# Fitting a minibinder to DNA polymerase III subunit chi

This site poses a problem of mixed chemistry: aromatic rings lie beside a polar loop and several acidic side chains, so a binder must cover greasy surface without stranding polar groups. The target is the chi subunit of DNA polymerase III from Thermithiobacillus, and the binder is a helical miniprotein of 68 residues. Every structure and outcome here is a model's prediction, plausible but untested by experiment.

Target sequence: MAEATFYQLAETLSEEGRQLQAICRVIQKVYQVTGGAGVLCASAEAARTLDDLLWTFNQGSFVPHGLAPSDEPVCLATEVQALPPRRVLVLTVPTLPDDLAGFERVVDFILPDPEAVKAARRRYRALASRGYSLTLHPLPA

Starting binder: MKYPLTEEQLAILKQIPGMSEEEFQERYQLAREFNANVPGVKPTDEKIFAWFQKRLRKVFEAKQAKQQ

Structure prediction before any mutation:
Amino acid sequence: MAEATFYQLAETLSEEGRQLQAICRVIQKVYQVTGGAGVLCASAEAARTLDDLLWTFNQGSFVPHGLAPSDEPVCLATEVQALPPRRVLVLTVPTLPDDLAGFERVVDFILPDPEAVKAARRRYRALASRGYSLTLHPLPA
Amino acid sequence: MKYPLTEEQLAILKQIPGMSEEEFQERYQLAREFNANVPGVKPTDEKIFAWFQKRLRKVFEAKQAKQQ
Repeated sequence: MAEATFYQLAETLSEEGRQLQAICRVIQKVYQVTGGAGVLCASAEAARTLDDLLWTFNQGSFVPHGLAPSDEPVCLATEVQALPPRRVLVLTVPTLPDDLAGFERVVDFILPDPEAVKAARRRYRALASRGYSLTLHPLPA
Repeated sequence: MKYPLTEEQLAILKQIPGMSEEEFQERYQLAREFNANVPGVKPTDEKIFAWFQKRLRKVFEAKQAKQQ
């Protein structure tokens, strides 16, 4: 059974920069526990921003990553089909992609603004209808 | 556990303000330790140096943006 975890960002994480840093902490955890991840980004600009931040968000962190096409353990892309085979797909997009390409686990985020909550509920329902085992986890500041 | 720097790699490091060979070796060791127990990841020394080069480039770019 495929699994999906939704990280619910604390209401106090209202600034985009802090939201992205919290997302980087989760990506670091996924990498350290599983050895890699595919990260789906909403745009090339979003992918570049996250790519840069993964190098700088934590001075003690050395998550190896790159923009697709890349053989790095953590690979960022704007299309699922551009990601190499990885066990975990990390979603940083508002709309669930049609094809999730055989990842064992999906990681998603619920940003605190009302429109992001609505979009996350749609993704949650879509994953549930596709038979994913769903877990909700708090993500503090 | 010193990284065996080539002449080309030494030239790259000399272009980075404040980056002595000793400081590079300390940061390189930290990067190795960070990745030492990650499942299925066995980076070569060349790979770790490439990661450092990327990180230092991003840090340098961020500092230049703040000086405006």

Each variant is built on and compared with the baseline, the best design so far. All mutations are in the binder.

## The aromatic patch and its rim

Problem: A variant has proline in place of Ala31, methionine in place of Phe34, lysine in place of Asn35 and arginine in place of Lys58. Ala31 touches target Phe62, and Phe34 nestles among target Gln28, Tyr31, Gln32, Ser61, Phe62 and Val63. Asn35 hydrogen-bonds to target Tyr31 and the Phe62 backbone, while Lys58 pairs with target Asp52 beside Trp55. How does engagement change?

Solution: Predicted engagement is much weaker, with no reliable pose. Proline may distort helix 2, and methionine lacks a ring's broad face, but the mutations cannot be judged separately.

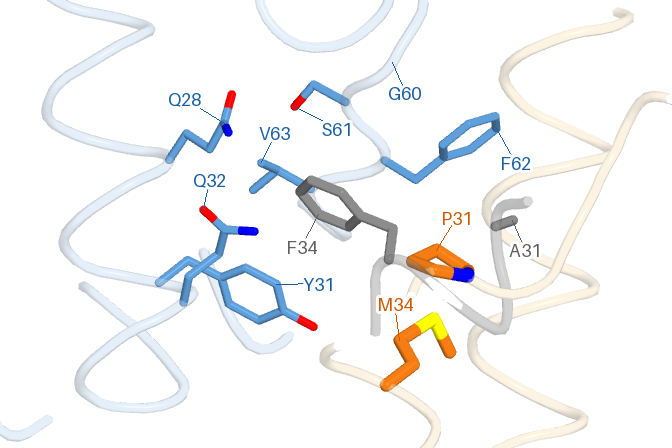
Methionine in place of Phe34 and proline in place of Ala31, overlaid on the earlier pose near target Tyr31 and Phe62, with old side chains gray, new ones orange and target residues blue. These views use one predicted model apiece and draw its polar contacts as dashes; only those that persist from model to model count as bonds in the text.

Problem: Take alanine in place of Val41, which touches target Tyr31, Gly35 and Pro73, and arginine in place of Trp51, which lies against target Trp55 and Pro64 and hydrogen-bonds to Glu72. Does this improve or spoil binding?

Solution: It tends to spoil predicted binding, and the pose becomes uncertain. Both mutations remove nonpolar surface, but either could be responsible.

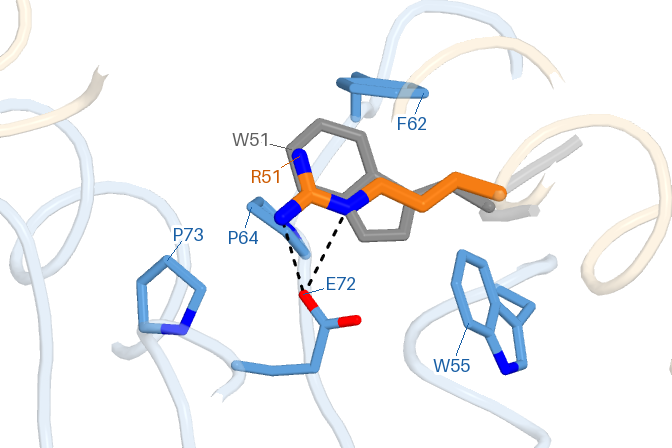
Arginine in place of Trp51, with target Trp55, Pro64 and Glu72.

Problem: Now arginine in place of Trp51 comes with alanine in place of Gln67, which has no lasting target contact. How would this pair fare?

Solution: Likely better, and it becomes the baseline. Arg51 rests on target Phe62 and Pro64 and forms a salt bridge with Glu72, which binder Lys47 gives up. Val41 slips from target Pro73, and Arg55 stops leaning on target Gln59. Since arginine is acceptable here, Ala41 is the likelier liability in the previous variant, though Ala67 may also help.

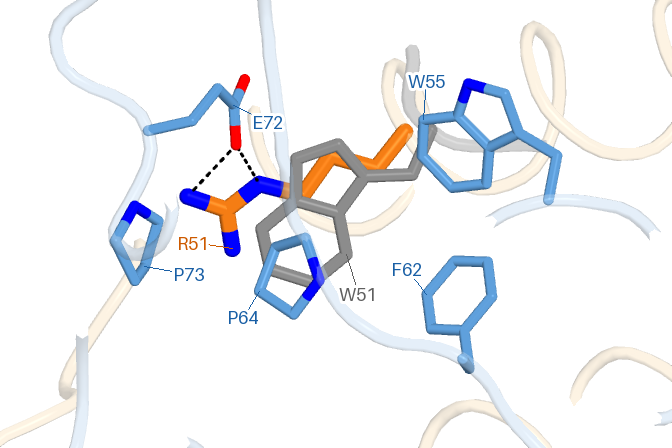
Arginine in place of Trp51, with target Phe62, Pro64 and Glu72.

Problem: Consider glutamine in place of Leu30, which makes no regular contact, and leucine in place of Asn35, the hydrogen-bond partner of target Tyr31 and Phe62. What happens to engagement?

Solution: It strengthens in the model, and both mutations carry forward. Leu35 fits against target Tyr31, Phe62 and Pro64, while Gln30 grazes target Gln59. Binder Arg55 regains its packing there, and Val38 leaves target Gln32. Covering the rings with a hydrophobic side chain plausibly repays the lost hydrogen bonds.

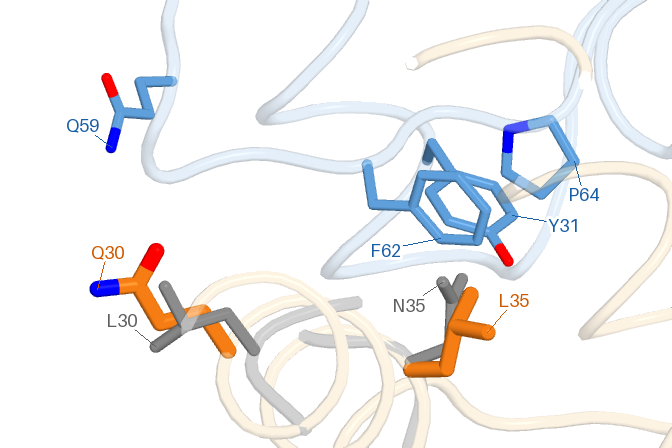
Leucine in place of Asn35 and glutamine in place of Leu30, with target Tyr31, Gln59, Phe62 and Pro64.

## The acidic edge and its neighbors

Problem: A variant has glutamate in place of Ala31, isoleucine in place of Val38, asparagine in place of Lys47 and leucine in place of Lys54. The old residues meet target Phe62, Tyr31, Asp71 and Trp55, respectively. Is binding helped or harmed?

Solution: Predicted binding suffers badly, and no convincing pose emerges. Glutamate would press a charge against an aromatic ring, and asparagine cannot keep the salt bridge to target Asp71. Either might contribute.

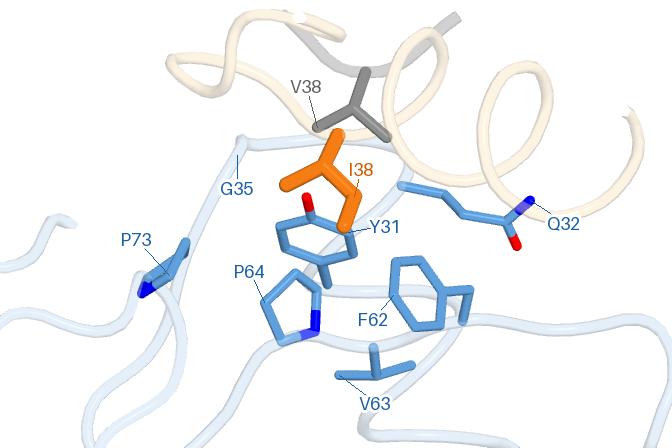
Isoleucine in place of Val38, overlaid on the earlier pose near target Tyr31 and Gln32.

Problem: Suppose the binder carries methionine in place of Leu35, which covers target Tyr31, Phe62 and Pro64, and alanine in place of Lys47, the partner of target Asp71. How would it compare?

Solution: Likely far worse. Met35 keeps only target Phe62, and Ala47 holds nothing, although Val38 recovers target Gln32. Thinner packing and the missing charge pair probably share the cost.

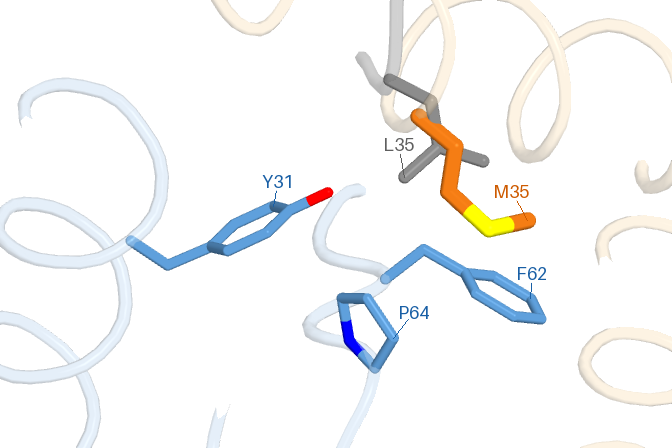
Methionine in place of Leu35, with target Tyr31, Phe62 and Pro64.

Problem: Take tryptophan in place of Arg27, which leans on target Gln59, and leucine in place of Arg51, which touches target Phe62 and Pro64 and pairs with Glu72. How does engagement respond?

Solution: The prediction is much weaker, without a dependable pose. Two positive charges and a salt bridge disappear together, which may matter in this setting, but neither mutation is tested alone.

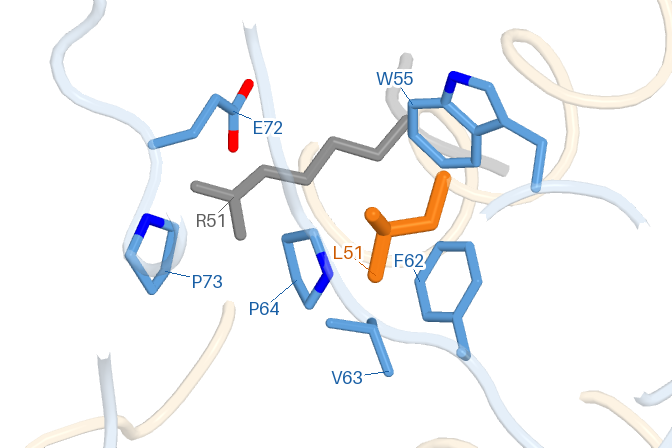
Leucine in place of Arg51, overlaid on the earlier pose near target Phe62, Pro64 and Glu72.

Problem: Tryptophan in place of Arg27, beside target Gln59, now comes with arginine in place of Gln25, which has no stable target contact. Does the pair improve or spoil binding?

Solution: It is predicted to spoil it severely, leaving the placement unresolved. The baseline's contacts do not explain so large a loss.

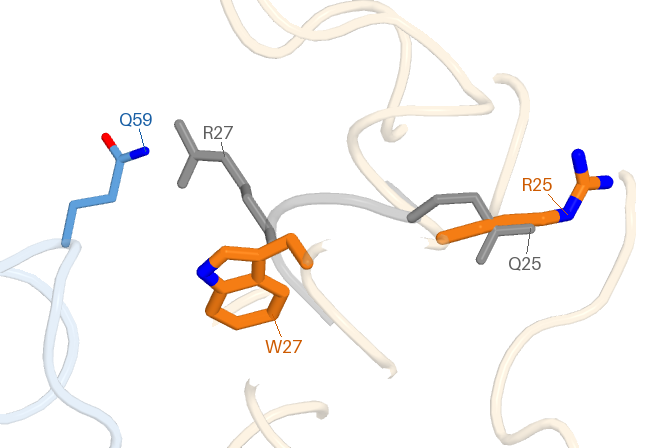
Tryptophan in place of Arg27 and arginine in place of Gln25, overlaid on the earlier pose near target Gln59.

## The target's loop backbone

Problem: A variant has methionine in place of Phe34, in the pocket by target Tyr31 and Phe62, and tryptophan in place of Arg55. That arginine hydrogen-bonds to the backbone of target Trp55, Asn58, Gln59 and Ser61 and lies against Phe62. How would the variant fare?

Solution: Likely far below the baseline, with no trustworthy pose. A rigid indole probably cannot replace a flexible, charged donor among backbone carbonyls, and the pocket loses its ring as well.

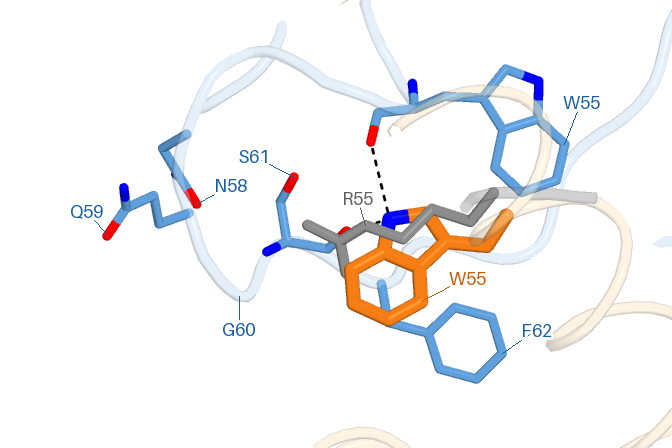
Tryptophan in place of Arg55, with target Trp55, Asn58, Gln59 and Ser61.

Problem: What do methionine in place of Leu35, on target Tyr31, Phe62 and Pro64, and valine in place of Arg55, at the target's loop, do to engagement?

Solution: They weaken it sharply in the model, which settles on no clear pose. Valine is short and has no side-chain donor, so the loop presumably goes unpartnered. Met35 may add to the loss.

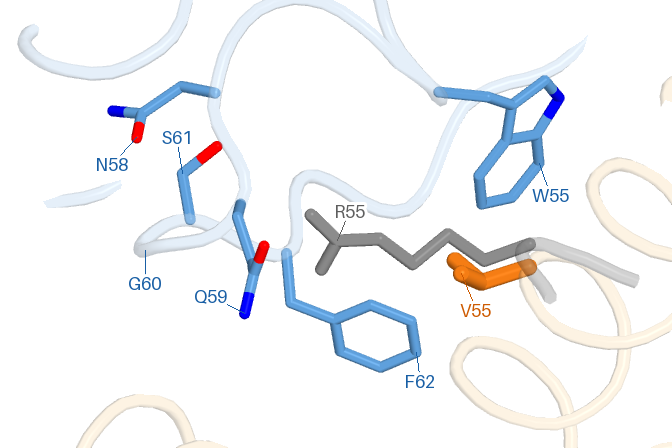
Valine in place of Arg55, overlaid on the earlier pose near target Asn58, Gln59 and Ser61.

Problem: Try methionine in place of both Arg51 and Arg55, the partners of target Glu72 and the loop backbone. Does binding gain or lose?

Solution: Predicted binding loses, and the binder shifts to a different pose. Met51 touches target Thr135 and Leu136, while Met55 touches target His137 and Pro138. Methionine offers length without charge, which suggests that polar contacts help select the original site.

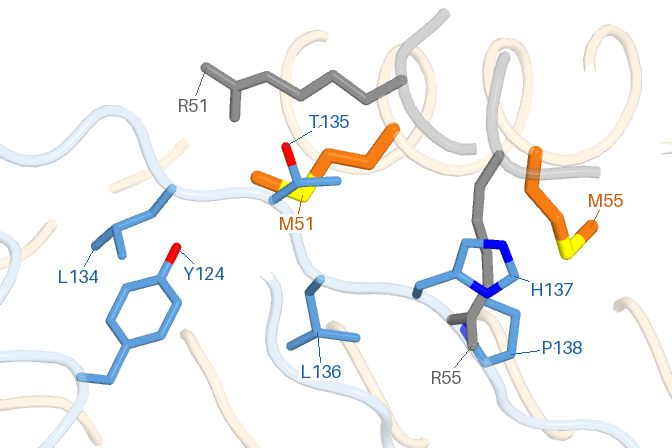
Methionine in place of Arg51 and Arg55, with the old binder overlaid on the new pose near target Thr135, Leu136, His137 and Pro138.

## Helix 2 and the flanking contacts

Problem: Suppose the binder has proline in place of Gln30, which grazes target Gln59, and tryptophan in place of Phe34, between target Tyr31 and Phe62. How would it compare?

Solution: Likely much worse, and its pose is unreliable. Proline removes a backbone hydrogen bond from the helix, and tryptophan may overfill the pocket.

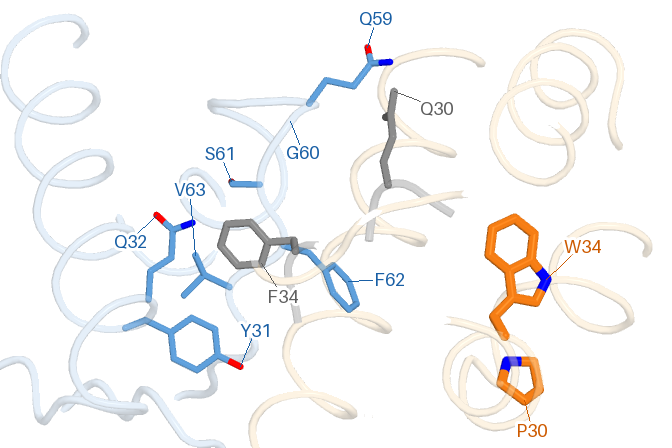
Tryptophan in place of Phe34 and proline in place of Gln30, overlaid on the earlier pose near target Tyr31, Gln59 and Phe62.

Problem: A variant has lysine in place of Arg27, isoleucine in place of both Val38 and Lys47, and leucine in place of Lys54. The old residues meet target Gln59, Tyr31, Asp71 and Trp55, respectively. How does engagement change?

Solution: It is expected to fall steeply, with no credible pose. Losing the salt bridge to target Asp71 is one candidate, but Ile38 and Leu54 have also appeared in an earlier poor variant.

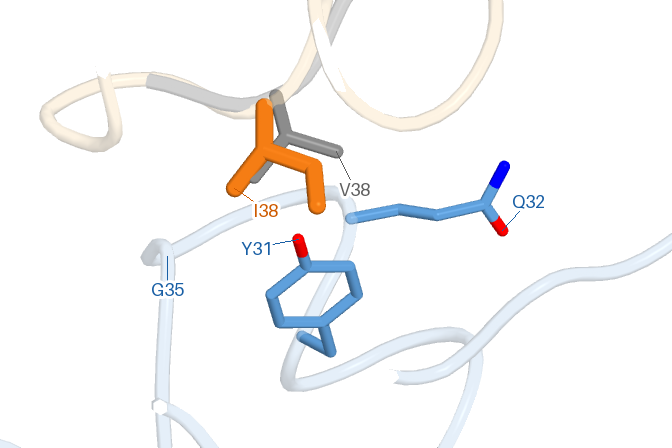
Isoleucine in place of Val38, overlaid on the earlier pose near target Tyr31, Gln32 and Gly35.

Problem: Take histidine in place of Phe34, the pocket residue, and glutamine in place of Lys47, which pairs with target Asp71. Do they improve or spoil binding?

Solution: They tend to spoil it in the model. His34 trades the pocket contacts for target Gly60, hydrogen-bonding to its backbone, and Gln47 finds no lasting partner. A smaller, polar ring seems a poor substitute, though the lost charge clouds the comparison.

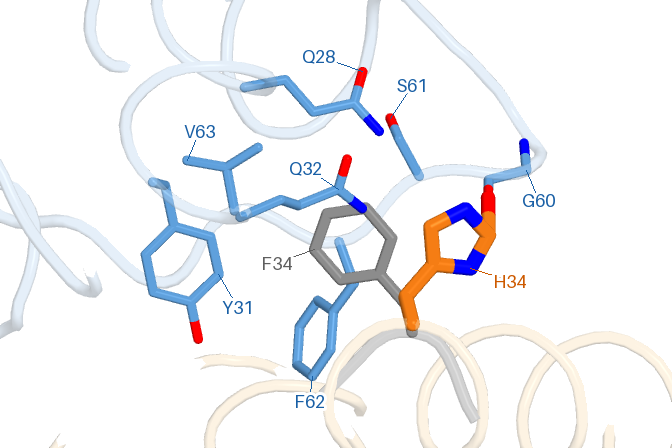
Histidine in place of Phe34, with target Tyr31, Gly60 and Phe62.

Problem: Consider glutamine in place of both Arg27 and Arg55, threonine in place of Pro39 and leucine in place of Ala62. The arginines contact the target's loop around Gln59, Pro39 rests on target Val33 and Thr34, and Ala62 brushes target Thr56. How would this fare?

Solution: Likely far worse, with no well-defined pose. Glutamine can donate hydrogen bonds but lacks the reach and charge of Arg55, one possible cause among several.

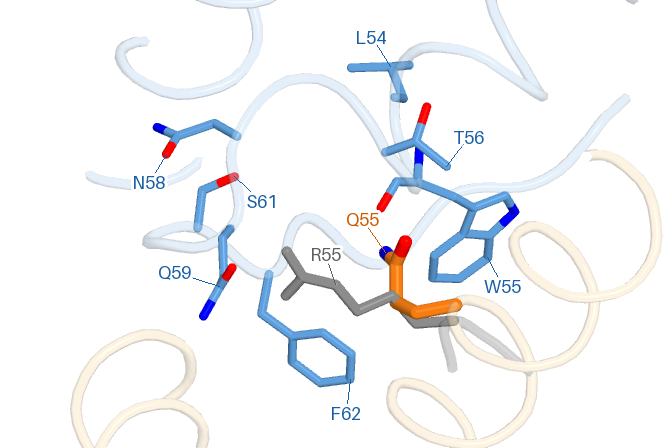
Glutamine in place of Arg55, overlaid on the earlier pose near target Trp55, Asn58, Gln59 and Ser61.

Problem: How do glutamate in place of Gln30, beside target Gln59, and isoleucine in place of Lys47, opposite target Asp71, affect engagement?

Solution: Predicted engagement is much weaker, and the pose changes. Glu30 hydrogen-bonds with target Gln8 and Glu11, uncomfortably near the latter's negative charge, while Ile47 skims target Leu136. A more negative binder may suit the original, partly acidic site less well.

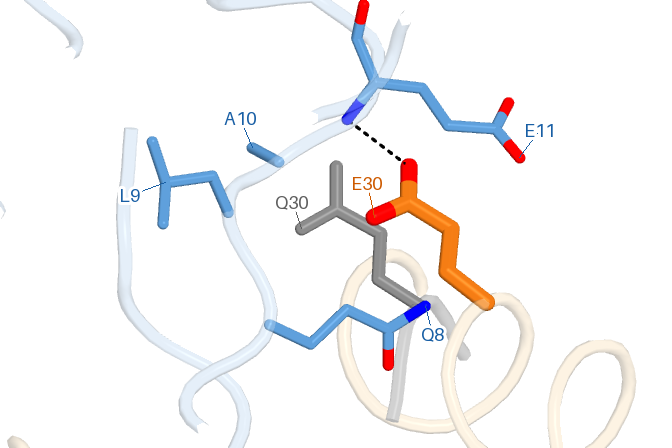
Glutamate in place of Gln30, with the old binder overlaid on the new pose near target Gln8 and Glu11.

## Helix 3 and the central rings

Problem: A variant has methionine in place of Arg27, valine in place of Ile48, alanine in place of Val59 and leucine in place of Ala62. Arg27 leans on target Gln59. Ile48 lightly touches target Phe62, Val59 target Trp55 and Thr56, and Ala62 target Thr56. Is binding helped or harmed?

Solution: It is predicted to be badly harmed. Val48 still brushes target Phe62, but the other new residues hold no contact, and Lys47 loses target Asp71. Small losses around the rim may add up.

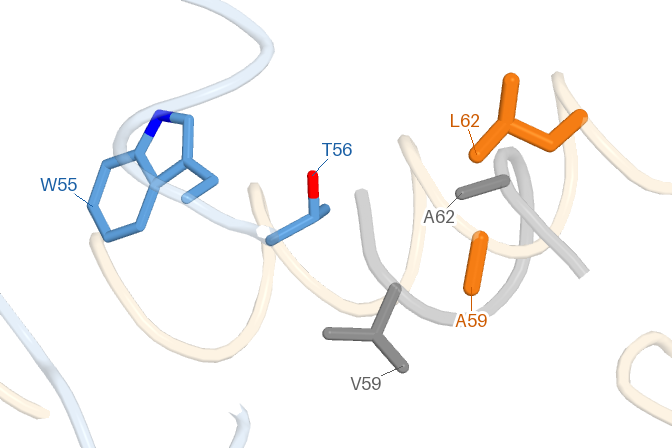
Alanine in place of Val59 and leucine in place of Ala62, with target Trp55 and Thr56.

Problem: Suppose the binder carries phenylalanine in place of Ile48, which just reaches target Phe62, and leucine in place of Arg51, the partner of target Glu72. How would it compare?

Solution: Likely better, and both mutations join the baseline. Phe48 settles against target Phe62, although Leu35 loses that contact, and Leu51 touches target Trp55, Phe62, Pro64 and Glu72. Lys47 resumes the salt bridge to target Glu72, and Gln30 hydrogen-bonds to target Gln59. Leu51 fared poorly alongside Trp27, so its value seems to depend on its companions, here perhaps Phe48 filling out the hydrophobic core.

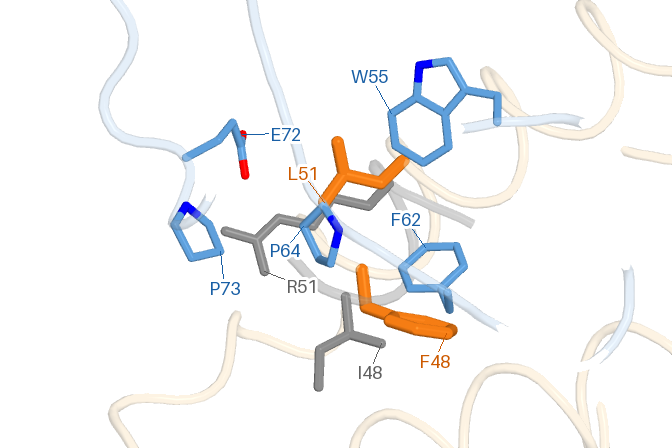
Leucine in place of Arg51 and phenylalanine in place of Ile48, with target Trp55, Phe62, Pro64 and Glu72.

Problem: Take tryptophan in place of Arg27, proline in place of Val41, leucine in place of Lys42 and lysine in place of Arg55. Arg27 now hydrogen-bonds to target Gln59, Val41 and Lys42 have no regular contact, and Arg55 holds the target's loop backbone. How does engagement change?

Solution: It strengthens in the model, and all four are kept. Lys55 still lies on target Trp55 and Phe62 and hydrogen-bonds to the backbone of Asn58, Gln59 and Ser61, probably because it remains long and positive. Trp27 rests on target Gln59. Binder Phe34, Leu35 and Val38 regain target Val63, Phe62 and Gln32, respectively, while Leu51 leaves target Glu72. Pro41 and Leu42 stay off the target but may shape the binder's loop. No single mutation can be credited.

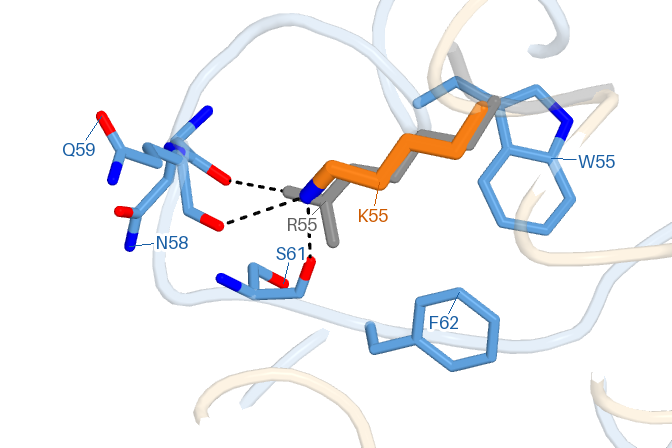
Lysine in place of Arg55, with target Trp55, Asn58, Gln59, Ser61 and Phe62.

## What this target wants

That last variant is the best overall, with a confidently modelled interface and a predicted standing far above the start.

Final binder: MKYPLTEEQLAILKQIPGMSEEEFQEWYQQAREFLANVPGPLPTDEKFFALFQKKLRKVFEAKQAKAQ

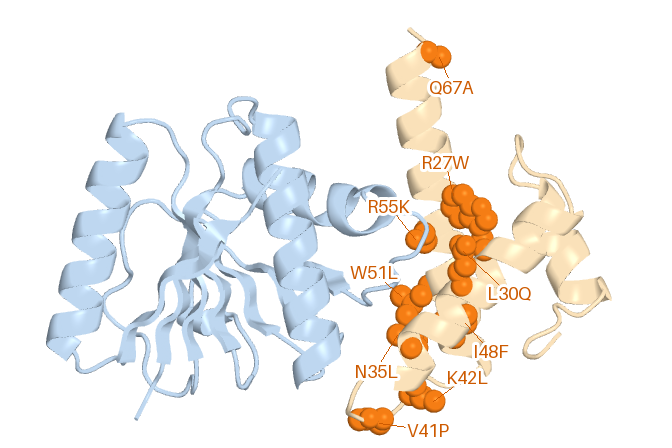
The final complex, with the target pale blue, the binder pale orange and side chains that differ from the start as orange spheres.

The predictions favor a hydrophobic core around target Phe62, built from binder Ala31, Phe34, Leu35, Phe48, Leu51 and Phe52. Phenylalanine at 34 and leucine at 35 also cover target Tyr31, while Val38 and Pro39 extend the contact along the target's helix.

Around that core, they favor a long, positive donor at binder position 55, lysine or arginine, for the target's loop backbone. Binder Lys47 pairs with target Asp71 and Glu72, Lys58 pairs with target Asp52, and Lys54 lies on target Trp55. At the rim, binder Trp27 and Gln30 meet target Gln59, and Val59 and Ala62 meet target Thr56. Positions 27 and 51 accept quite different side chains, depending on the other mutations present.

The predictions disfavor proline or glutamate at binder positions 30 and 31, replacing Phe34, methionine at 35, and neutral residues at 47 or 55. Each was tried only alongside other mutations, so these warnings are inferences.